User: The target is a Zf-HC2 domain-containing protein from Terriglobia, possibly just one domain of it: MVTCKDFLRELGEYLDESTDPELRAELDRHINECPNCWVVLDTTKKTINIYKGLEAQPLPERLRARLMEAVAKKIGSASNGHDC

The starting design is an 80-residue minibinder: SEEEIAIAKYAKDNIDSMSYEELKEYLIITAEMMKEHASKNGIKLPKEFVKSVYSNPKLSKEELKILLKNFSIILIILLN

Here is the predicted structure of the unmutated complex.
Amino acid sequence: MVTCKDFLRELGEYLDESTDPELRAELDRHINECPNCWVVLDTTKKTINIYKGLEAQPLPERLRARLMEAVAKKIGSASNGHDC
Amino acid sequence: SEEEIAIAKYAKDNIDSMSYEELKEYLIITAEMMKEHASKNGIKLPKEFVKSVYSNPKLSKEELKILLKNFSIILIILLN
């Protein structure tokens, strides 16, 4: 049985139409039965188009730490109704 | 971790109510967590996903929503 992680592993070849036909049939079945994976497929196609015009730049580790902290504070204080 | 799951689910469930700045913040950190966990699971995401959104402020709000939806659901899958 194809899992959601199996779908993710095969996603690149699936989009390139290079997946083995028998495996593709299994993946197609999984997408039809799993809303999350269907949404992943749809949004991945859109994401690829969005990213075609972008430059690749790594996220500095210092910025990653600050963002994680900021987001965690917003989630921890969601009952207060104010953020930023 | 539980914090990462909470961040991914919050982002997924609240995309339509987020401001532009919130979308950018959640998108950047969700993308980093998604890439980290994909690597830990031995999962290769499409090559385009390696690109960072950190330095690309010209995305529209709608484009940010698409990206965050994609990354948050992928991250939920990886964490489960």

Where does it sit?

Advisor: Binder helices 1 and 2 lie against the target's Leu59 to Ile75 stretch. Helix 3 meets the target around Tyr51 and the following loop, while helix 4 runs along target Asn36 to Tyr51 and reaches target Cys4, Lys5 and Leu8. All structures and binding effects here are predictions, with no binder made or tested.

User: The first step is Ser55Val+Leu59Met, both in a binder loop. Ser55 rests on target Gln57, and Leu59 grazes target Ile50. What happens?

Advisor: Predicted affinity is about the same, so the starting design stays. Met59 reaches target Tyr51, but Val55 only brushes target Gln57, and binder Lys51 trades some contacts for another. Gains and losses may cancel.

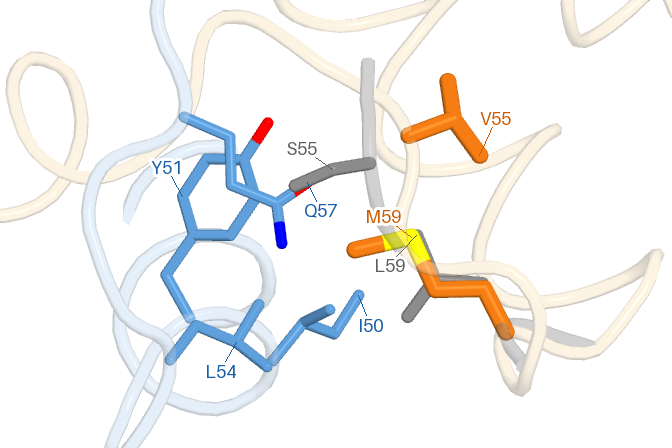
Leu59Met and Ser55Val near target Ile50, Tyr51, Leu54 and Gln57, with old side chains gray, new ones orange and target residues blue. Only one of the repeated predictions is pictured each time, with dashes for its possible hydrogen bonds; only those that persist from model to model count as bonds in the text.

User: What about Glu25Met+Ile66Lys? Glu25 in helix 2 touches target Leu67 and forms a salt bridge with target Lys74. Ile66 in helix 4 contacts target Lys46 and Ile50.

Advisor: The pair is computed to be strongly unfavorable and is dropped. No reliable binding mode emerges, so new contacts are unknown. Removing a salt bridge and placing a positive charge beside target Lys46 could each hurt.

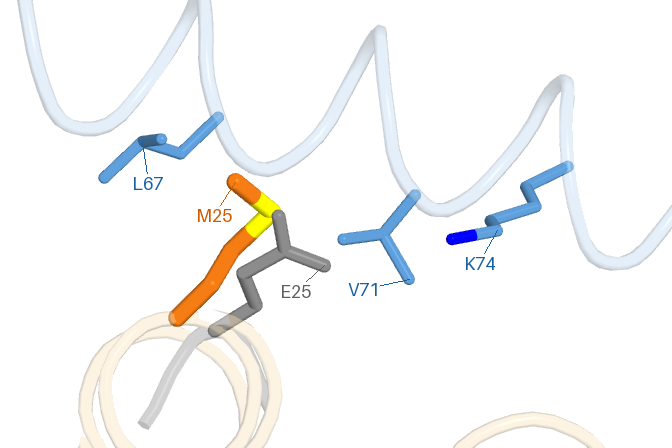
Glu25Met with target Leu67, Val71 and Lys74.

User: And Glu48Pro+Tyr54Trp? Glu48 in helix 3 meets target Ile48 and Tyr51; loop residue Tyr54 covers target Leu59, Pro60 and Leu63.

Advisor: The modelled interface is about as good as before, and neither mutation is kept. Pro48 holds the same partners, suggesting that the charge is dispensable. Trp54 shifts to target Gln57 through Pro60, apparently exchanging one patch for another.

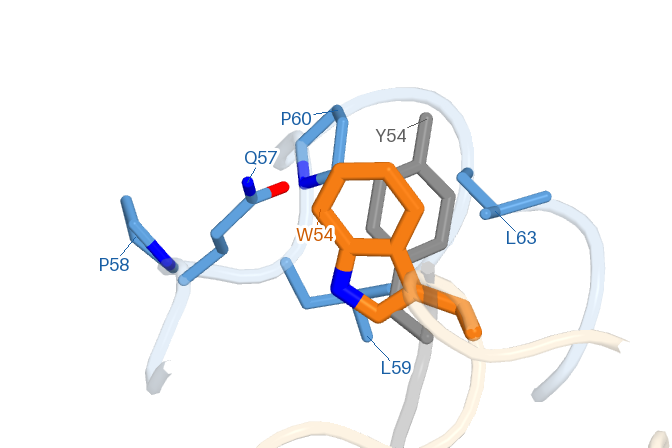
Tyr54Trp with target Gln57, Pro58, Leu59, Pro60 and Leu63.

User: Ile43Tyr+Glu48Asp changes position 48 again, along with loop residue Ile43, which lies on target Leu8 and Arg9. How does it fare?

Advisor: The modelled interaction gets much weaker, so the pair is set aside. The binder's placement is uncertain. Tyrosine may be too bulky here, or aspartate may offer less nonpolar surface than glutamate or proline.

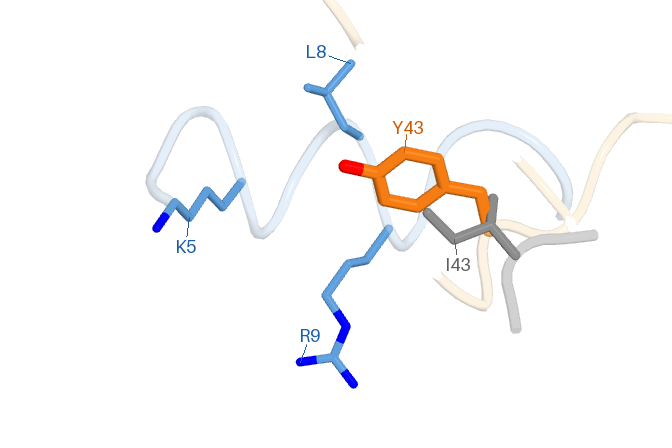
Ile43Tyr with target Lys5, Leu8 and Arg9.

User: In helix 4, Glu63 touches target Ile50, while Asn70 hydrogen-bonds to target Thr43, Thr44 and the Val40 backbone. What does Glu63Met+Asn70Tyr do?

Advisor: It is predicted to destabilize the complex greatly and is discarded. No dependable structure results. A large ring probably cannot replace a small amide among those polar groups, though Met63 may contribute.

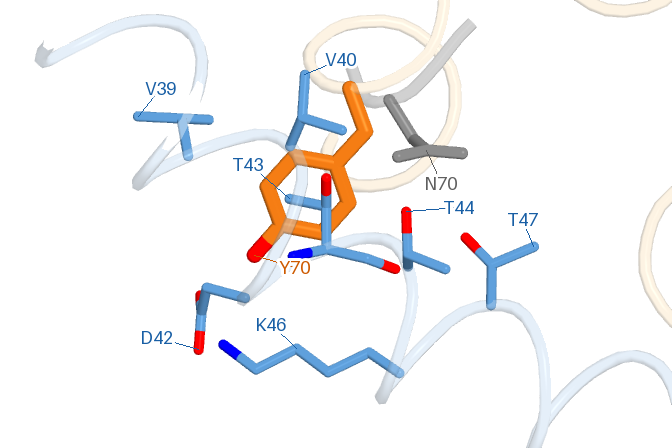
Asn70Tyr overlaid on the earlier pose, with target Val40, Thr43, Thr44 and neighbors.

User: Ser52Gln+Glu63Leu also replaces the glutamate against target Ile50. Ser52, in helix 3, touches target Gln57. What follows?

Advisor: Predicted affinity is far lower, with no settled pose, and neither is retained. Glutamine might crowd the target loop. Both nonpolar replacements of Glu63 fare badly, but each has a companion mutation.

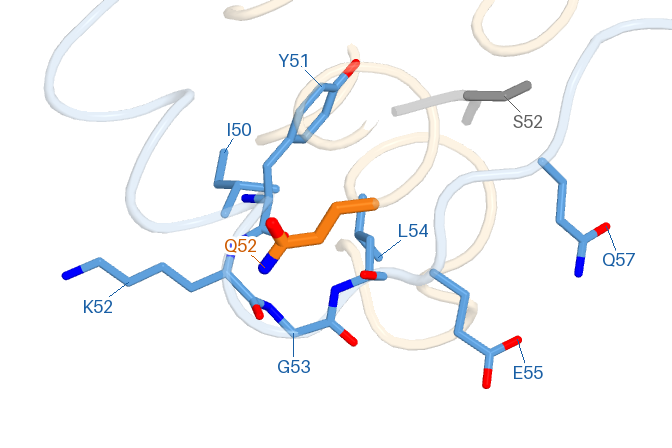
Ser52Gln overlaid on the earlier pose, with target Tyr51, Leu54, Gln57 and neighbors.

User: Next is Leu59Ile+Ile73Val. Binder Leu59 skims target Ile50, and Ile73 in helix 4 sits on target Asn36, Val39 and Val40.

Advisor: The modelled interaction is essentially unchanged, and the starting design remains. Ile59 meets target Leu54, while Val73 gives up target Val39. Both positions seem to tolerate a modest hydrophobic swap.

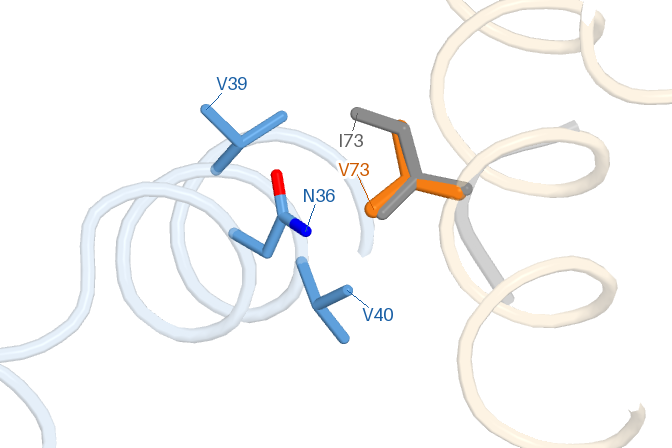
Ile73Val with target Asn36, Val39 and Val40.

User: What of Ile28Ala+Leu59Val? Ile28 in helix 2 leans on target Leu59 and Leu67, while the binder's own Leu59 has just that faint contact with target Ile50.

Advisor: The modelled interface deteriorates sharply, so both are left behind. No clear pose remains. Since binder position 59 accepts methionine and isoleucine, lost hydrophobic coverage at 28 is the likelier cause.

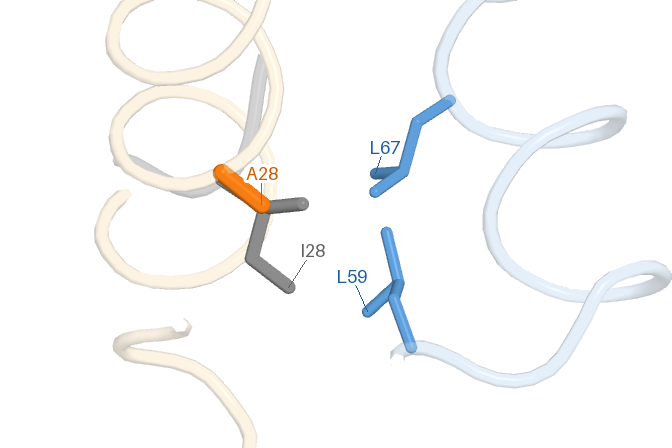
Ile28Ala with target Leu59 and Leu67.

User: And Tyr10Ser+Glu22Asp? Tyr10 in helix 1 covers target Ile75, and Glu22 in helix 2 only just reaches target Lys74.

Advisor: This is computed to be highly unfavorable and is not adopted. The docking is unreliable, perhaps because serine leaves target Ile75 uncovered or removes support within the binder.

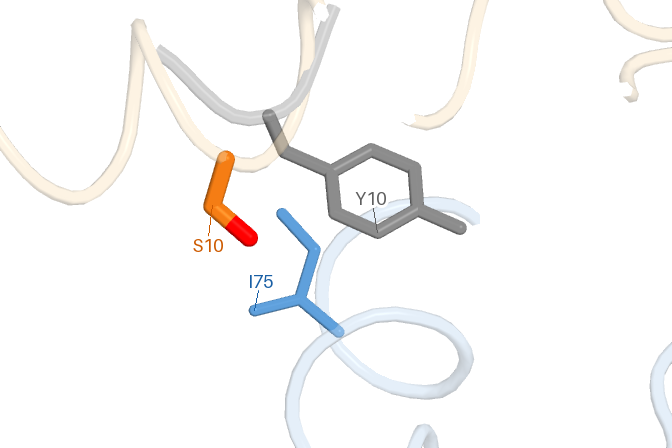
Tyr10Ser overlaid on the earlier pose, with target Ile75.

User: Glu22Phe+Leu78Phe replaces that glutamate near target Lys74, plus Leu78 in helix 4, which contacts target Leu8. What is predicted?

Advisor: A much weaker modelled interaction, without a trustworthy pose, so the pair goes no further. Phenylalanine may be too large beside target Leu8, though the change at 22 could also matter.

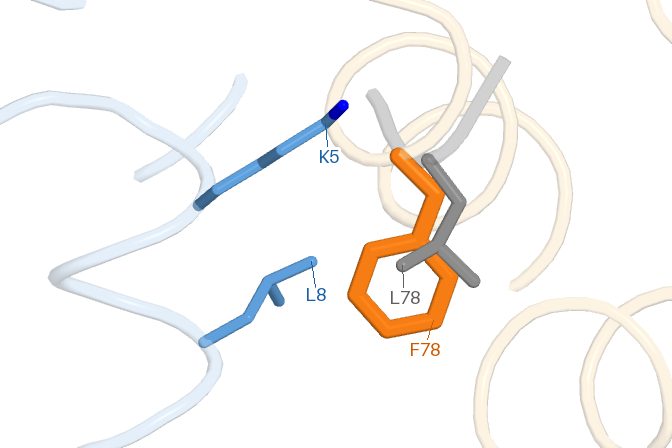
Leu78Phe overlaid on the earlier pose, with target Lys5 and Leu8.

User: How about Met33Phe+Leu78Phe? Besides the leucine on target Leu8, it changes Met33 in helix 2, which lies against target Met68.

Advisor: Predicted affinity again falls steeply, and the starting design stands. The pose is unresolved. Suspicion grows around the shared Phe78, although a rigid ring at 33 might also fit poorly.

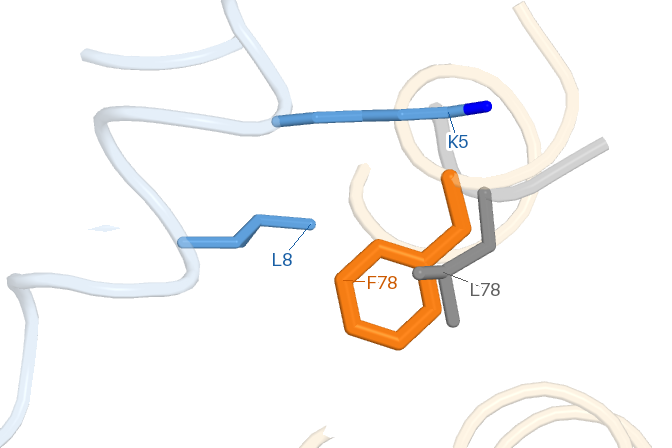
Leu78Phe overlaid on the earlier pose, beside target Lys5 and Leu8.

User: Ile28Val+Glu32Lys falls in helix 2. Both original residues touch target Leu59, and Ile28 also meets target Leu67. What happens?

Advisor: The pair is predicted to destabilize the complex severely and is dropped. With no firm pose, the reasons are tentative: valine covers less surface, and lysine may repel nearby target Arg64.

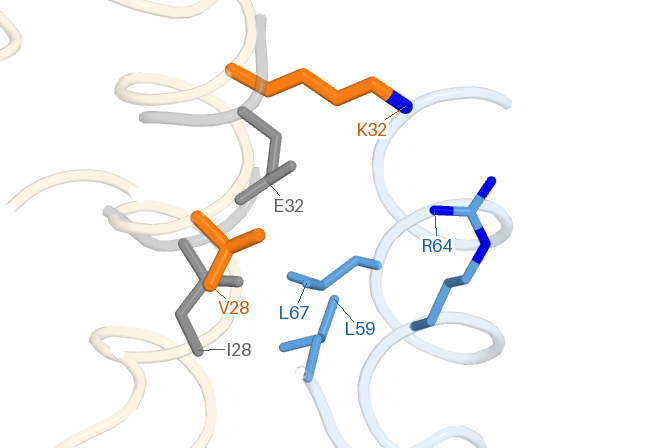
Ile28Val and Glu32Lys with target Leu59, Arg64 and Leu67.

User: And Glu3Lys+Ile66Ala? Glu3 in helix 1 brushes target Met68 and Ala72; Ile66 lies on target Lys46 and Ile50.

Advisor: The modelled interface deteriorates greatly, leaving no convincing pose, and neither is kept. Alanine, like lysine earlier, removes a branched hydrophobic side chain at 66, a plausible common cause.

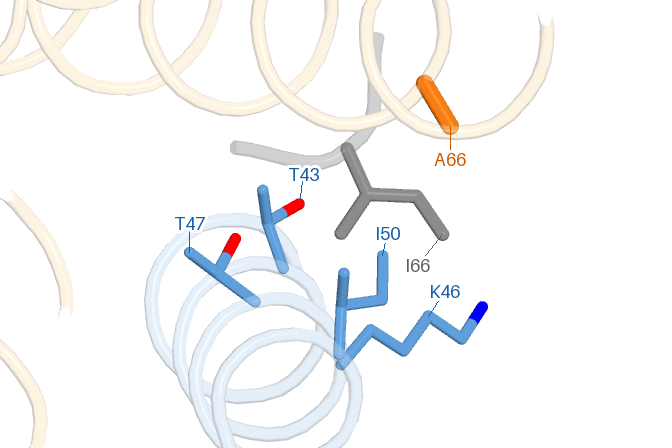
Ile66Ala with target Thr43, Lys46, Thr47 and Ile50.

User: Phe49 in helix 3 rests on target Thr44 and Thr47, and Asn70 hydrogen-bonds to target Val40, Thr43 and Thr44. What does Phe49Gln+Asn70Leu give?

Advisor: Far lower predicted affinity, so it is discarded. No pose is dependable. Leucine is close to asparagine in size but cannot make its hydrogen bonds, and losing the Phe49 ring may add to the cost.

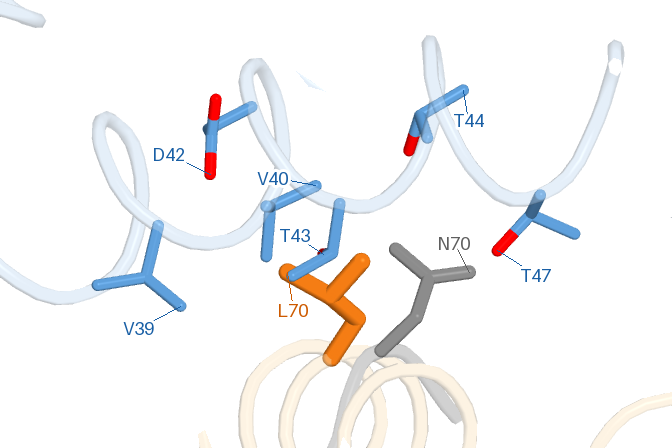
Asn70Leu overlaid on the earlier pose, with target Val40, Thr43, Thr44 and neighbors.

User: What about Pro46Ile+Lys51Asn? Loop residue Pro46 grazes target Leu11, Thr44 and Ile48. Lys51 in helix 3 lies along target Tyr51, Leu54 and Ala56, hydrogen-bonding to the backbone of the first two.

Advisor: The combination is computed to be very unfavorable and is not carried forward. Its placement is unclear. Asparagine probably lacks lysine's reach, and removing proline could loosen the binder loop.

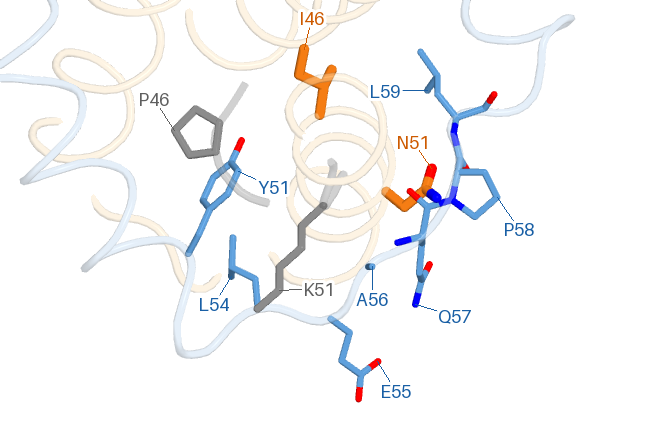
Lys51Asn and Pro46Ile overlaid on the earlier pose, with target Tyr51 and Leu54 through Leu59.

User: Next is Ile28Phe+Ile77Asn. Ile28 contacts target Leu59 and Leu67; Ile77 in helix 4 contacts target Cys4, Lys5 and Leu8.

Advisor: The modelled interaction weakens drastically, with no credible pose, and the starting design stays. Asparagine seems ill suited to a largely nonpolar patch. Smaller and larger residues at 28 have both fared badly, hinting at a close fit.

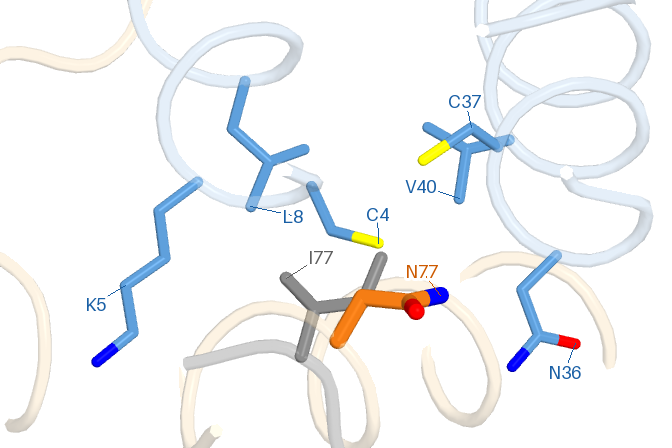
Ile77Asn overlaid on the earlier pose, with target Cys4, Lys5, Leu8 and neighbors.

User: And Ile43Val+Val53Gly? Ile43 sits on target Leu8 and Arg9, and Val53 in helix 3 touches target Tyr51.

Advisor: The modelled interface improves, making this the best design so far. Val43 keeps both partners, and the Gly53 backbone hydrogen-bonds to target Tyr51. Binder Asn41 gains a backbone hydrogen bond to target Arg9, and Glu32 reaches target Arg64, while Tyr54 leaves target Pro60 and Leu63. Smaller side chains may let the binder settle better, but neither mutation can be credited alone.

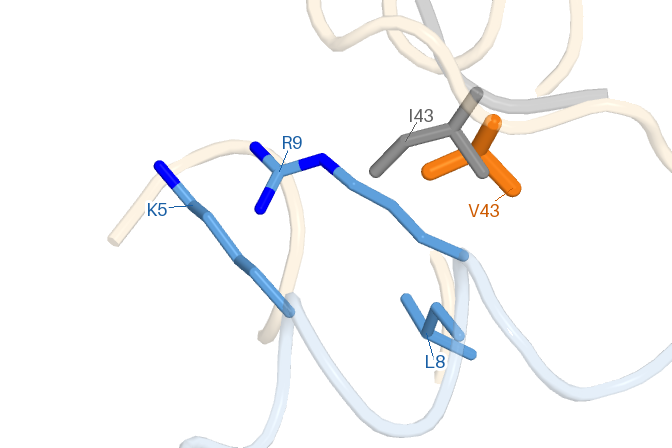
Ile43Val with target Lys5, Leu8 and Arg9.

User: On that design, what does Glu2Ser+Leu67Ile do? Glu2 in helix 1 has no consistent target contact. Binder Leu67 in helix 4 meets target Thr47, Ile50 and Tyr51.

Advisor: It is predicted to stabilize the complex further and becomes the best design so far. Ile67 keeps the same partners, and Ser2 makes no lasting contact. Binder Asn70 trades a hydrogen bond with target Thr47 for one with the target Val40 backbone, and Phe71 leaves target Tyr51. A subtle repacking is possible, but the contacts do not clearly explain the gain.

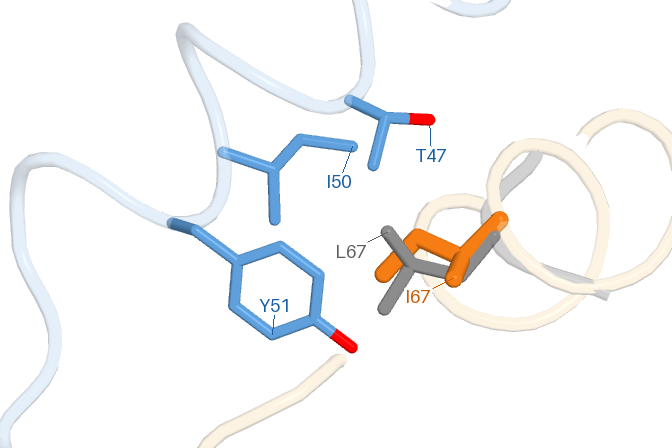
Leu67Ile with target Thr47, Ile50 and Tyr51.

User: What about adding Lys9Glu+Glu32Ile? Lys9 in helix 1 has no regular target partner, and Glu32 now touches target Leu59 and Arg64.

Advisor: Predicted affinity is much lower, so the best design so far stands. The pose becomes uncertain. Isoleucine, like lysine earlier, removes a negative charge near target Arg64, though Glu9 might disturb the binder itself.

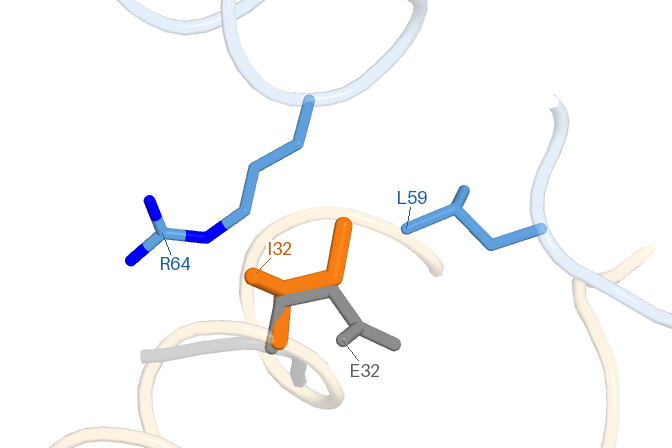
Glu32Ile overlaid on the earlier pose, with target Leu59 and Arg64.

User: Which design is best overall?

Advisor: The one carrying Glu2Ser+Ile43Val+Val53Gly+Leu67Ile. Its modelled interface is confidently placed, and its predicted affinity is far higher than at the start: SSEEIAIAKYAKDNIDSMSYEELKEYLIITAEMMKEHASKNGVKLPKEFVKSGYSNPKLSKEELKIILKNFSIILIILLN

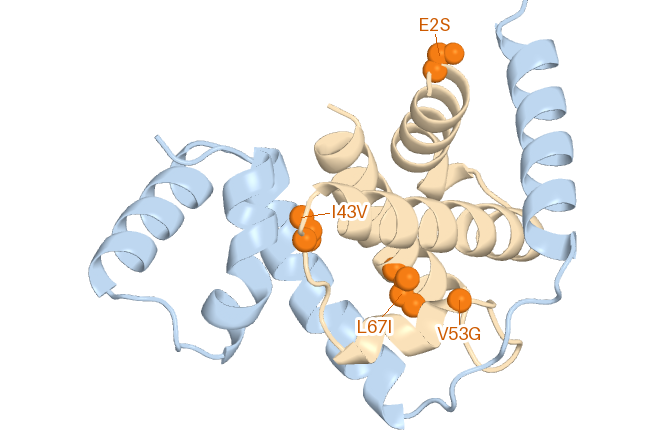
The whole final complex, with the target pale blue, the binder pale orange and side chains that differ from the start as orange spheres.

User: What does this target want from a binder?

Advisor: The predictions favor close-fitting hydrophobic side chains around a few polar anchors, though paired mutations leave each position's role an inference. Binder Tyr10, Ile28 and Met33 cover target Ile75, Leu59, Leu67 and Met68. Binder Phe49, Ile66 and Ile67 cover target Thr44, Thr47, Ile50 and Tyr51. Binder Val43, Ile77 and Leu78 gather around target Leu8.

The favored polar anchors are a small amide at binder position 70 for target Thr43, Thr44 and the Val40 backbone, and a long lysine at 51 for the target backbone at Tyr51 and Leu54. Binder Glu25 forms a salt bridge with target Lys74, while Glu32 and Glu36 face target Arg64.

Glycine at binder position 53 suits the models alongside Val43, and positions 48, 54, 55, 59 and 73 allow some variation. The predictions argue against new aromatic rings at 43, 70 or 78, resizing Ile28, shrinking or charging Ile66, making Ile77 polar, and removing the glutamates at 25, 32 or 63.